Shaping a nanobody against a Bacteroides GIY-YIG protein

Our target was a GIY-YIG domain-containing protein from Bacteroides, possibly just one domain of it: MQSPFILYGKSGKKYEFHSIYPISTLPNLKFQKDFGIIYVYLHIDSNDNIRLIYCGKDENPPKRFREHEENDKNIIGKSNFVAICHYLYLKEMENDEIDLIKGNPFEENIQHNS

Our starting binder was a nanobody, numbered here sequentially along its chain: QVQLVESGGGSVQAGGSLRLSCAASGVTSGIFAMGWFRQAPGKQREFVAAITTRGGTTYYADSVKGRFTITRDNAKNTMYLQMDSLKPEDTAVYYCNANANLGRLELENYWGQGTQVTVSS

Folding the sequences together gives this model.
Amino acid sequence: MQSPFILYGKSGKKYEFHSIYPISTLPNLKFQKDFGIIYVYLHIDSNDNIRLIYCGKDENPPKRFREHEENDKNIIGKSNFVAICHYLYLKEMENDEIDLIKGNPFEENIQHNS
Amino acid sequence: QVQLVESGGGSVQAGGSLRLSCAASGVTSGIFAMGWFRQAPGKQREFVAAITTRGGTTYYADSVKGRFTITRDNAKNTMYLQMDSLKPEDTAVYYCNANANLGRLELENYWGQGTQVTVSS
């Protein structure tokens, strides 16, 4: 059984990502309707060092994965895995994405540090 | 429980150099990478550079490649950013960051208070 990937937001809230996929497998994933996701592109090297590349949300997965594949070579080229967390309530998803981005050193996200 | 303290910021003319330091203290054994981010007034925070504790692999934003050099003193848990050929566009508050592994896939990240770098034309 795969261990979850865990991050903490700026608030100190714990986020468990139980779905972790190689980036190459993303086109084959199926998503249920009416769920949103928070996703984290990351790079895990052979020594298990982890770089945080990009954190995003998607109200209609897998729309954002397709957009990144087409338009964001910087994210795709730096990453080898994506971790996914599912959301029933989109307002909670929006708040949590902000918390994660503010609290973690994602290399490709753009935000004010406040 | 990691504390990060930046130092070495200041004012310099364009073309000049500065060296930033970031000292990590506390429970530092889980730190596997350290890095620098910067934020100019009215702009979003952006990645500058990072270095791993094992192997010493370095990563740079395109805007600073060839001008900035990140290094680390493993014995002192201190990271340095040598900034050469400085431009007014490099003016920002520079934040030190450390990535710590609390378990196999459990990360905690720490931030310093920031140090100001001002580059005059």
């Amino acid at each position: 059984m795969q261990s979850p990937f865990i991050l903490y937001g700026k608030s100190g809230k714990k986020y468990e990502f139980h779905s972790i996929y190689p980036i190459s497998t993303l086109p084959n994933l199926k998503f249920q309707k009416d769920f949103g996701i928070i996703y984290v592109y990351l790079h895990i090297d052979s020594n298990d060092n982890i770089r945080l590349i990009y954190c995003g949300k998607d109200e209609n997965p897998p729309k954002r994965f397709r957009e990144h594949e087409e338009n964001d070579k910087n994210i795709i080229g730096k990453s080898n895995f994506v971790a996914i967390c599912h959301y029933l309530y989109l307002k909670e998803m929006e708040n949590d994405e902000i918390d994660l981005i503010k609290g973690n050193p994602f290399e490709e996200n753009i935000q004010h540090n406040s | 429980q990691v504390q990060l303290v930046e130092s070495g910021g200041g004012s310099v003319q364009a073309g000049g150099s500065l060296r930033l330091s970031c000292a990590a203290s506390g429970v530092t054994s889980g730190i596997f990478a350290m890095g620098w981010f910067r934020q100019a007034p009215g702009k979003q925070r952006e990645f500058v550079a990072a270095i791993t504790t094992r192997g010493g692999t370095t990563y740079y934003a395109d805007s600073v490649k060839g001008r900035f050099t990140i290094t680390r003193d493993n014995a002192k848990n201190t990271m340095y950013l040598q900034m050469d050929s400085l431009k007014p566009e490099d003016t920002a508050v520079y934040y030190c960051n450390a990535n710590a592994n609390l378990g196999r896939l459990e990360l905690e990240n720490y931030w310093g208070q920031g140090t100001q770098v001002t580059v005059s034309s």

The site combined target strands, including F5 to Y8 and D48 to R51, with a helix end and loop running from I101 to H112. The binder's CDR3 lay along the first of those strands, with L105 and L107 hydrogen-bonding, backbone to backbone, to target I6. Its CDR1 and CDR2 met target N49 to R51, while its framework covered the loop around target P105. Every structure and outcome you will meet here is a computed prediction, with no laboratory measurement behind it.

We began by grafting N97M onto the starting design, which loosened its predicted grip. Binder N97, in CDR3, had rested against target P105. With methionine, the model could not place the binder reliably, so the contacts offered no explanation.

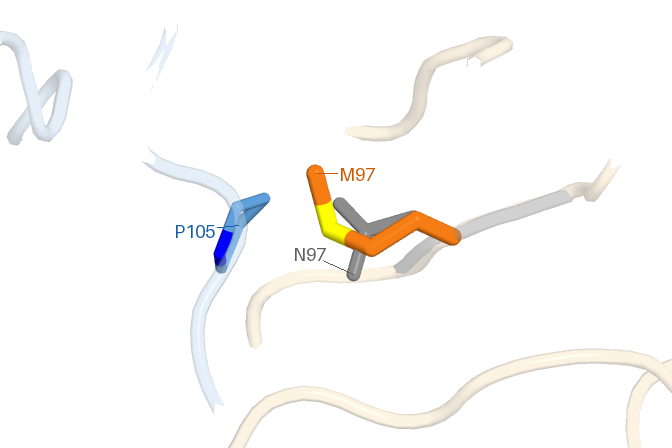
N97M laid onto the earlier pose near target P105, with the old side chain gray, the new one orange and target residues blue. The close-ups each come from a single predicted structure, whose polar contacts are dashed; a bond that most other predictions lack is treated as absent in the text.

For the CDR3 replacement N109D, the modelled result was a loss in binding relative to the starting design. Binder N109 had hydrogen-bonded to target N104 and touched target P105, and the variant had no dependable pose. Aspartate keeps the shape but adds a charge and gives up a hydrogen-bond donor, either of which might have mattered.

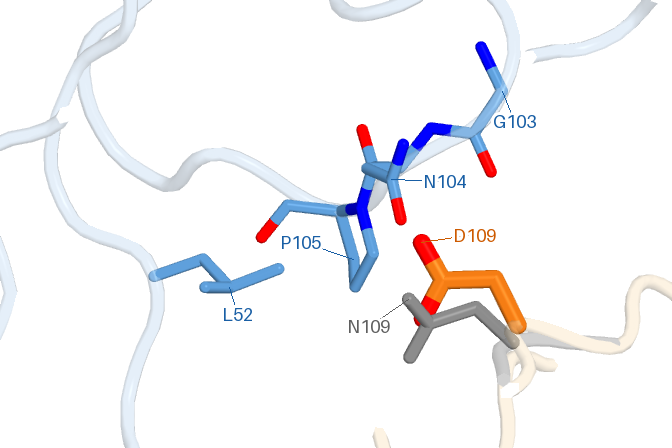
N109D laid onto the earlier pose beside target G103, N104 and P105.

Carrying N97Y and L107I together, the binder formed a stronger predicted interaction than the starting design. Binder Y97 still lay against target P105, and aromatic rings often pair well with proline. Binder I107 kept the backbone bond to target I6 and the packing on F5, L7 and I50, but let go of L52. Elsewhere, binder T52 reached target N49, and binder W111 reached target N104. We could not divide the credit, and both replacements went forward.

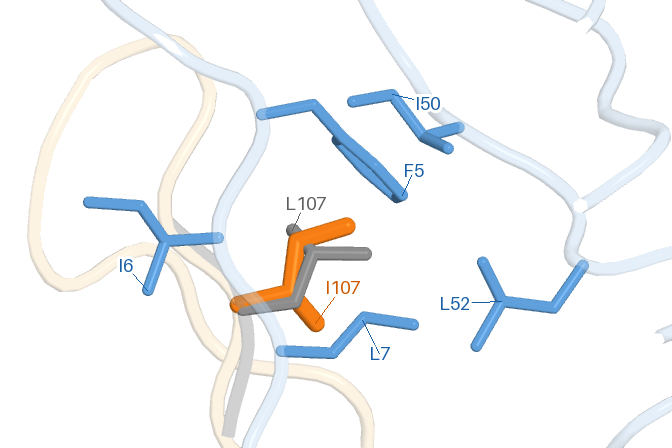
L107I among target F5, I6, L7, I50 and L52.

Adding L105G to this best design so far greatly loosened its predicted grip. Binder L105 had covered target F5 while its backbone paired with I6. With glycine, no trustworthy pose emerged. Glycine can still make backbone bonds, so the likelier cost was the missing hydrophobic side chain, perhaps along with extra flexibility.

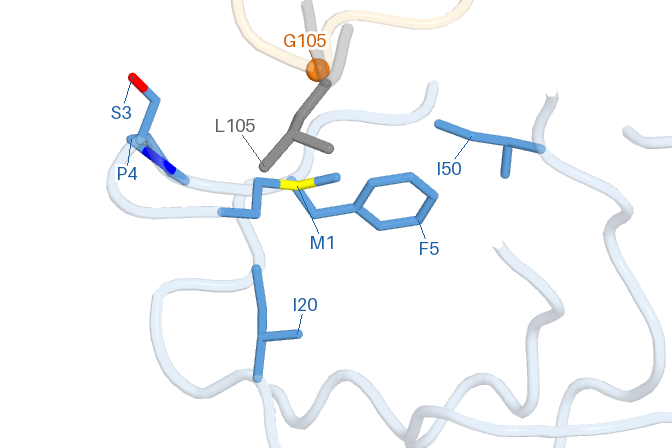
L105G near target P4, F5, I20 and I50.

With E106I, computed binding fell far below the best design so far. Binder E106, in the same CDR3 stretch, had lain against target I6 and Y8 and hydrogen-bonded to Y8. The variant's placement was uncertain, but an isoleucine side chain cannot supply that bond.

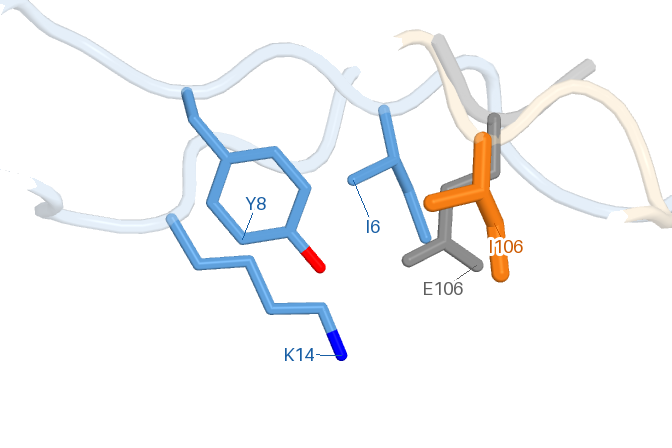
E106I beside target I6, Y8 and K14.

Carrying Y59P and R104Q, the binder was predicted to interact more weakly than the best design so far. In CDR2, P59 kept tyrosine's contact with target R51. In CDR3, binder R104 had formed a salt bridge with target D48, whereas neutral Q104 hydrogen-bonded to target S3. Binder N109 gained contact with target N104, and binder Q44 lost target I110. Giving up the charge pair may have hurt, but so might the proline.

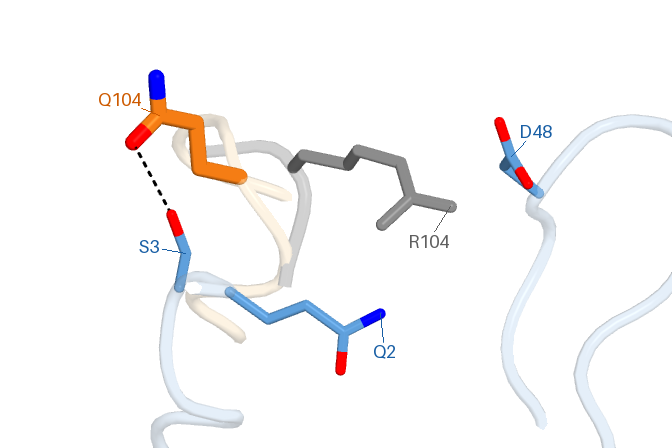
R104Q with target Q2, S3 and D48.

Introducing E106D sharply weakened the predicted hold of the best design so far, and the model settled on no convincing arrangement. Aspartate keeps the charge but is one carbon shorter, which suggested that binder E106 needed its length to lie along target I6 and reach Y8.

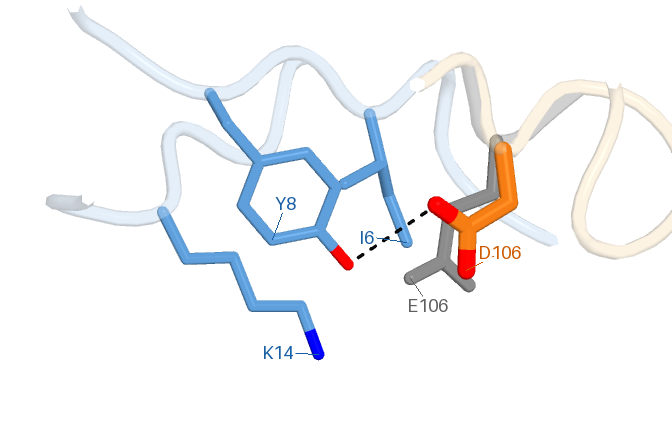
E106D beside target I6, Y8 and K14.

For N99F, predicted binding dropped below the best design so far. Binder N99, in CDR3, had only grazed target I50 and P105. That might look like room for a ring, but the variant could not be placed with confidence. Perhaps the space did not suit anything so bulky.

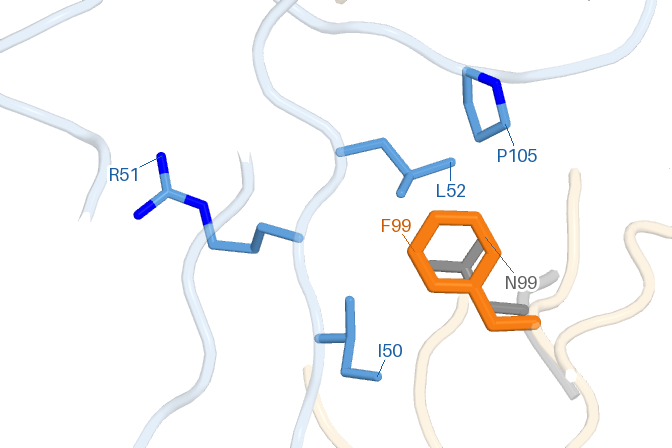
N99F near target I50, R51, L52 and P105.

With F32Y in CDR1, the binder's modelled interaction was stronger than that of the best design so far. Binder F32 had rested on target N49 and I50. Tyrosine preserved both contacts and added a hydrogen bond to the I50 backbone, although binder T52 lost touch with target N49. The new hydroxyl probably explained the gain, satisfying a polar backbone group without sacrificing the ring. We carried Y32 forward.

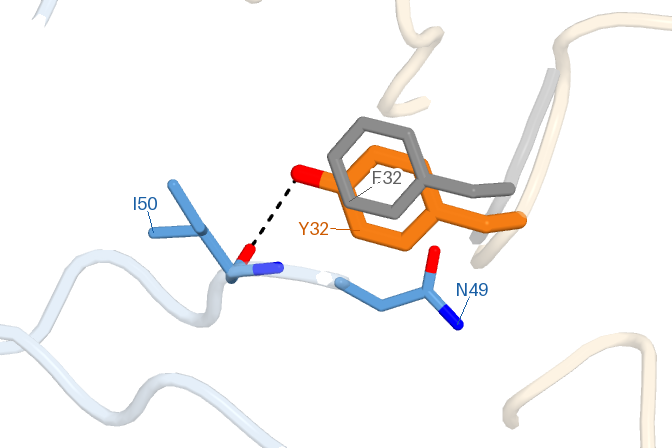
F32Y against target N49 and I50.

Grafting Y59D and R104N onto that design loosened its predicted grip severely, leaving no reliable pose. The pair removed both the binder's ring against target R51 and its positive charge opposite target D48. An aspartate near R51 might seem attractive, but it did not rescue this combination, and we could not blame either replacement alone.

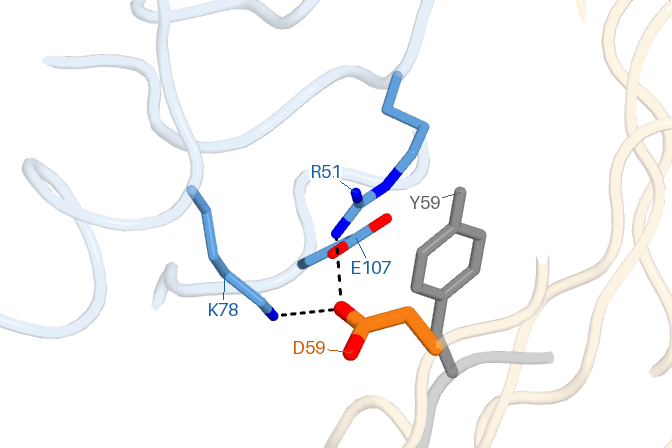
Y59D near target R51, K78 and E107.

For N109S, the computed result was a gain in binding over the best design so far. Binder S109 kept the hydrogen bond to target N104 and packed against that residue in place of P105. Binder L105 also picked up target P4. Set beside the earlier aspartate, this suggested that a small, neutral hydrogen-bonding group suited the spot. S109 stayed in.

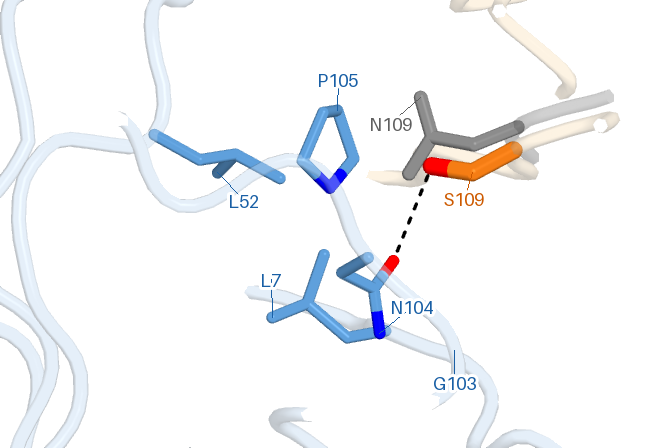
N109S with target L7, L52, G103, N104 and P105.

Carrying L105S, the binder had a far weaker predicted interaction than the best design so far. Serine retained the backbone bond to target I6 but lost leucine's packing on P4 and F5. The binder also lost its R45 bond to the target I101 backbone, its L102 contact with target Y8, and its R104 salt bridge to target D48. As with glycine, the inference was that this leucine's side chain helped seat the whole loop.

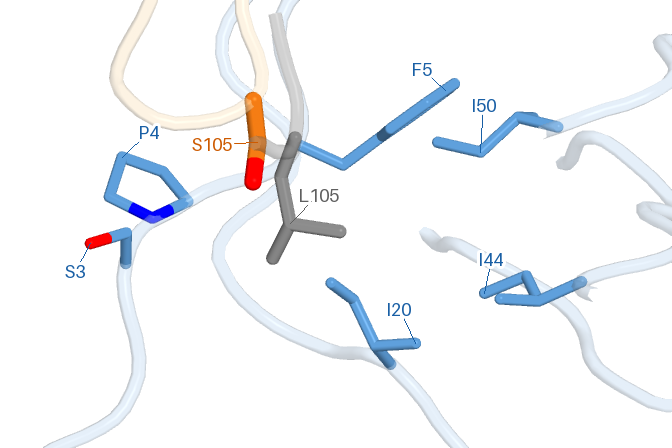
L105S near target P4, F5, I20 and I50.

We then grafted E106I onto the updated best design so far, and its predicted grip loosened. This time we could see the contacts: isoleucine still touched target I6 but lost both the packing and the hydrogen bond with Y8. Binder L102 came away from Y8 too. Hydrophobic bulk apparently could not stand in for glutamate's polar tip.

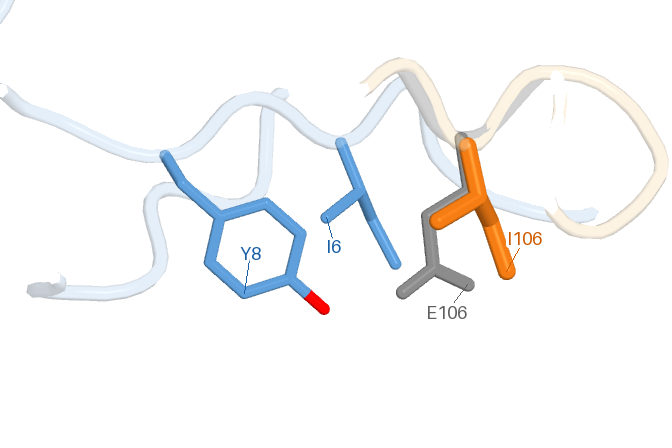
E106I with target I6 and Y8.

For R104Y combined with E106I, modelled binding was far below the best design so far. Binder Y104 merely brushed target P4, with no salt bridge to D48. Binder I106 again held only target I6, while binder L102 lost target Y8 and binder L105 lost target P4. Since E106I alone had cost less on the same design, the arginine's replacement seemed to add damage of its own.

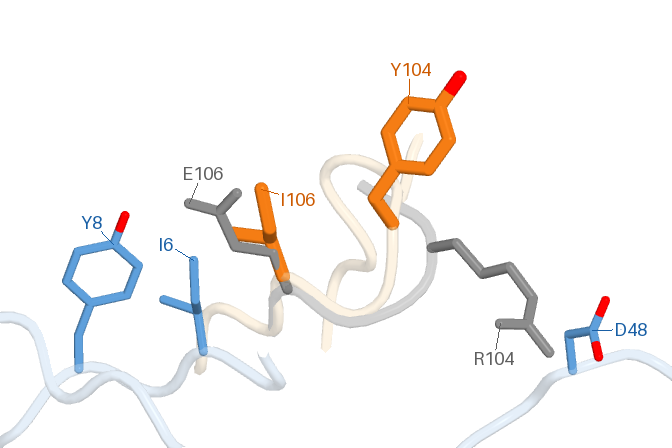
E106I and R104Y with target I6, Y8 and D48.

Carrying Y59R, the binder was predicted to interact much more weakly than the best design so far, and it adopted a different pose. Where binder Y59 had lain against target R51, arginine bonded to the target's I101 backbone and touched its I101, K102, N104, P105 and Q111. Repulsion from R51 may have encouraged the move. These new contacts belonged to a less favored arrangement.

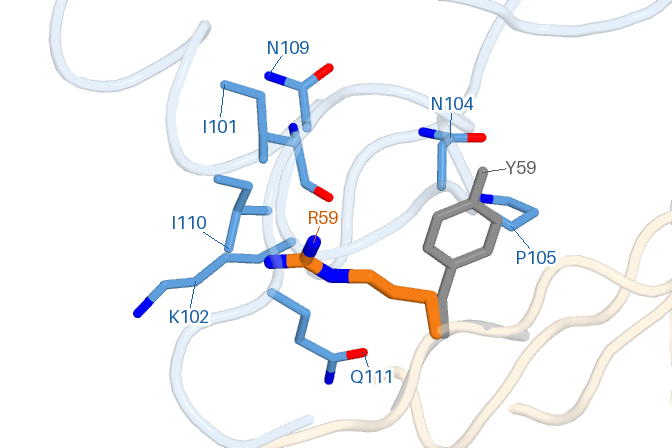
Y59R with the old binder laid onto the new pose, near target I101, K102, N104, P105 and Q111.

Putting N99W into the best design so far greatly loosened its predicted grip. Where asparagine had skimmed target I50 and P105, tryptophan pressed on target R51, L52 and P105. The pose shifted, and binder L105 lost target P4. Taken with phenylalanine, this suggested that a large ring here disturbed the fit.

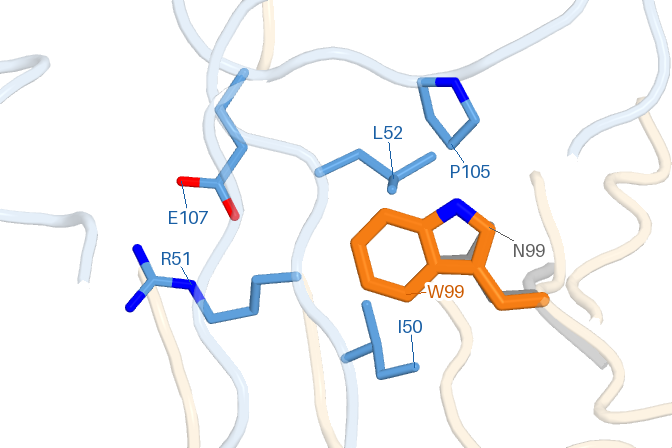
N99W among target I50, R51, L52, P105 and E107.

The best design overall carried F32Y, N97Y, L107I and N109S. It had a confidently modelled interface and was predicted to bind far better than the start: QVQLVESGGGSVQAGGSLRLSCAASGVTSGIYAMGWFRQAPGKQREFVAAITTRGGTTYYADSVKGRFTITRDNAKNTMYLQMDSLKPEDTAVYYCYANANLGRLEIESYWGQGTQVTVSS

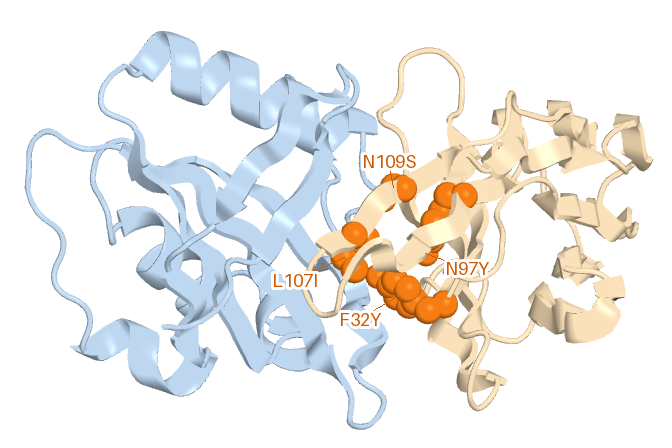
The final complex, with the target pale blue, the binder pale orange and side chains that differ from the start as orange spheres.

So what did this target want? The predictions favored a CDR3 paired with the backbone of target I6 and supported by the right side chains: leucine at binder 105 over target P4 and F5, glutamate at 106 reaching target Y8, and a hydrophobic residue such as isoleucine at 107 against target F5, L7 and I50. They favored arginine at binder 104 opposite target D48, though it was never replaced alone.

Around that core, they favored tyrosine at binder 32 for the target I50 backbone, serine at binder 109 for target N104, and tyrosine at binder 59 against target R51. Tyrosine at binder 97 sat on target P105, though its benefit was never separated from that of I107. The binder's framework residues F37, Q44, R45, F47 and W111 held the target's I101 to H112 stretch and were never varied.

The predictions argued against shrinking binder 105, shortening 106 or making it hydrophobic, and placing large rings at 99, methionine at 97, aspartate at 109 or arginine at 59. Above all, they favored replacements that refined an existing contact while leaving the CDR3 strand seated.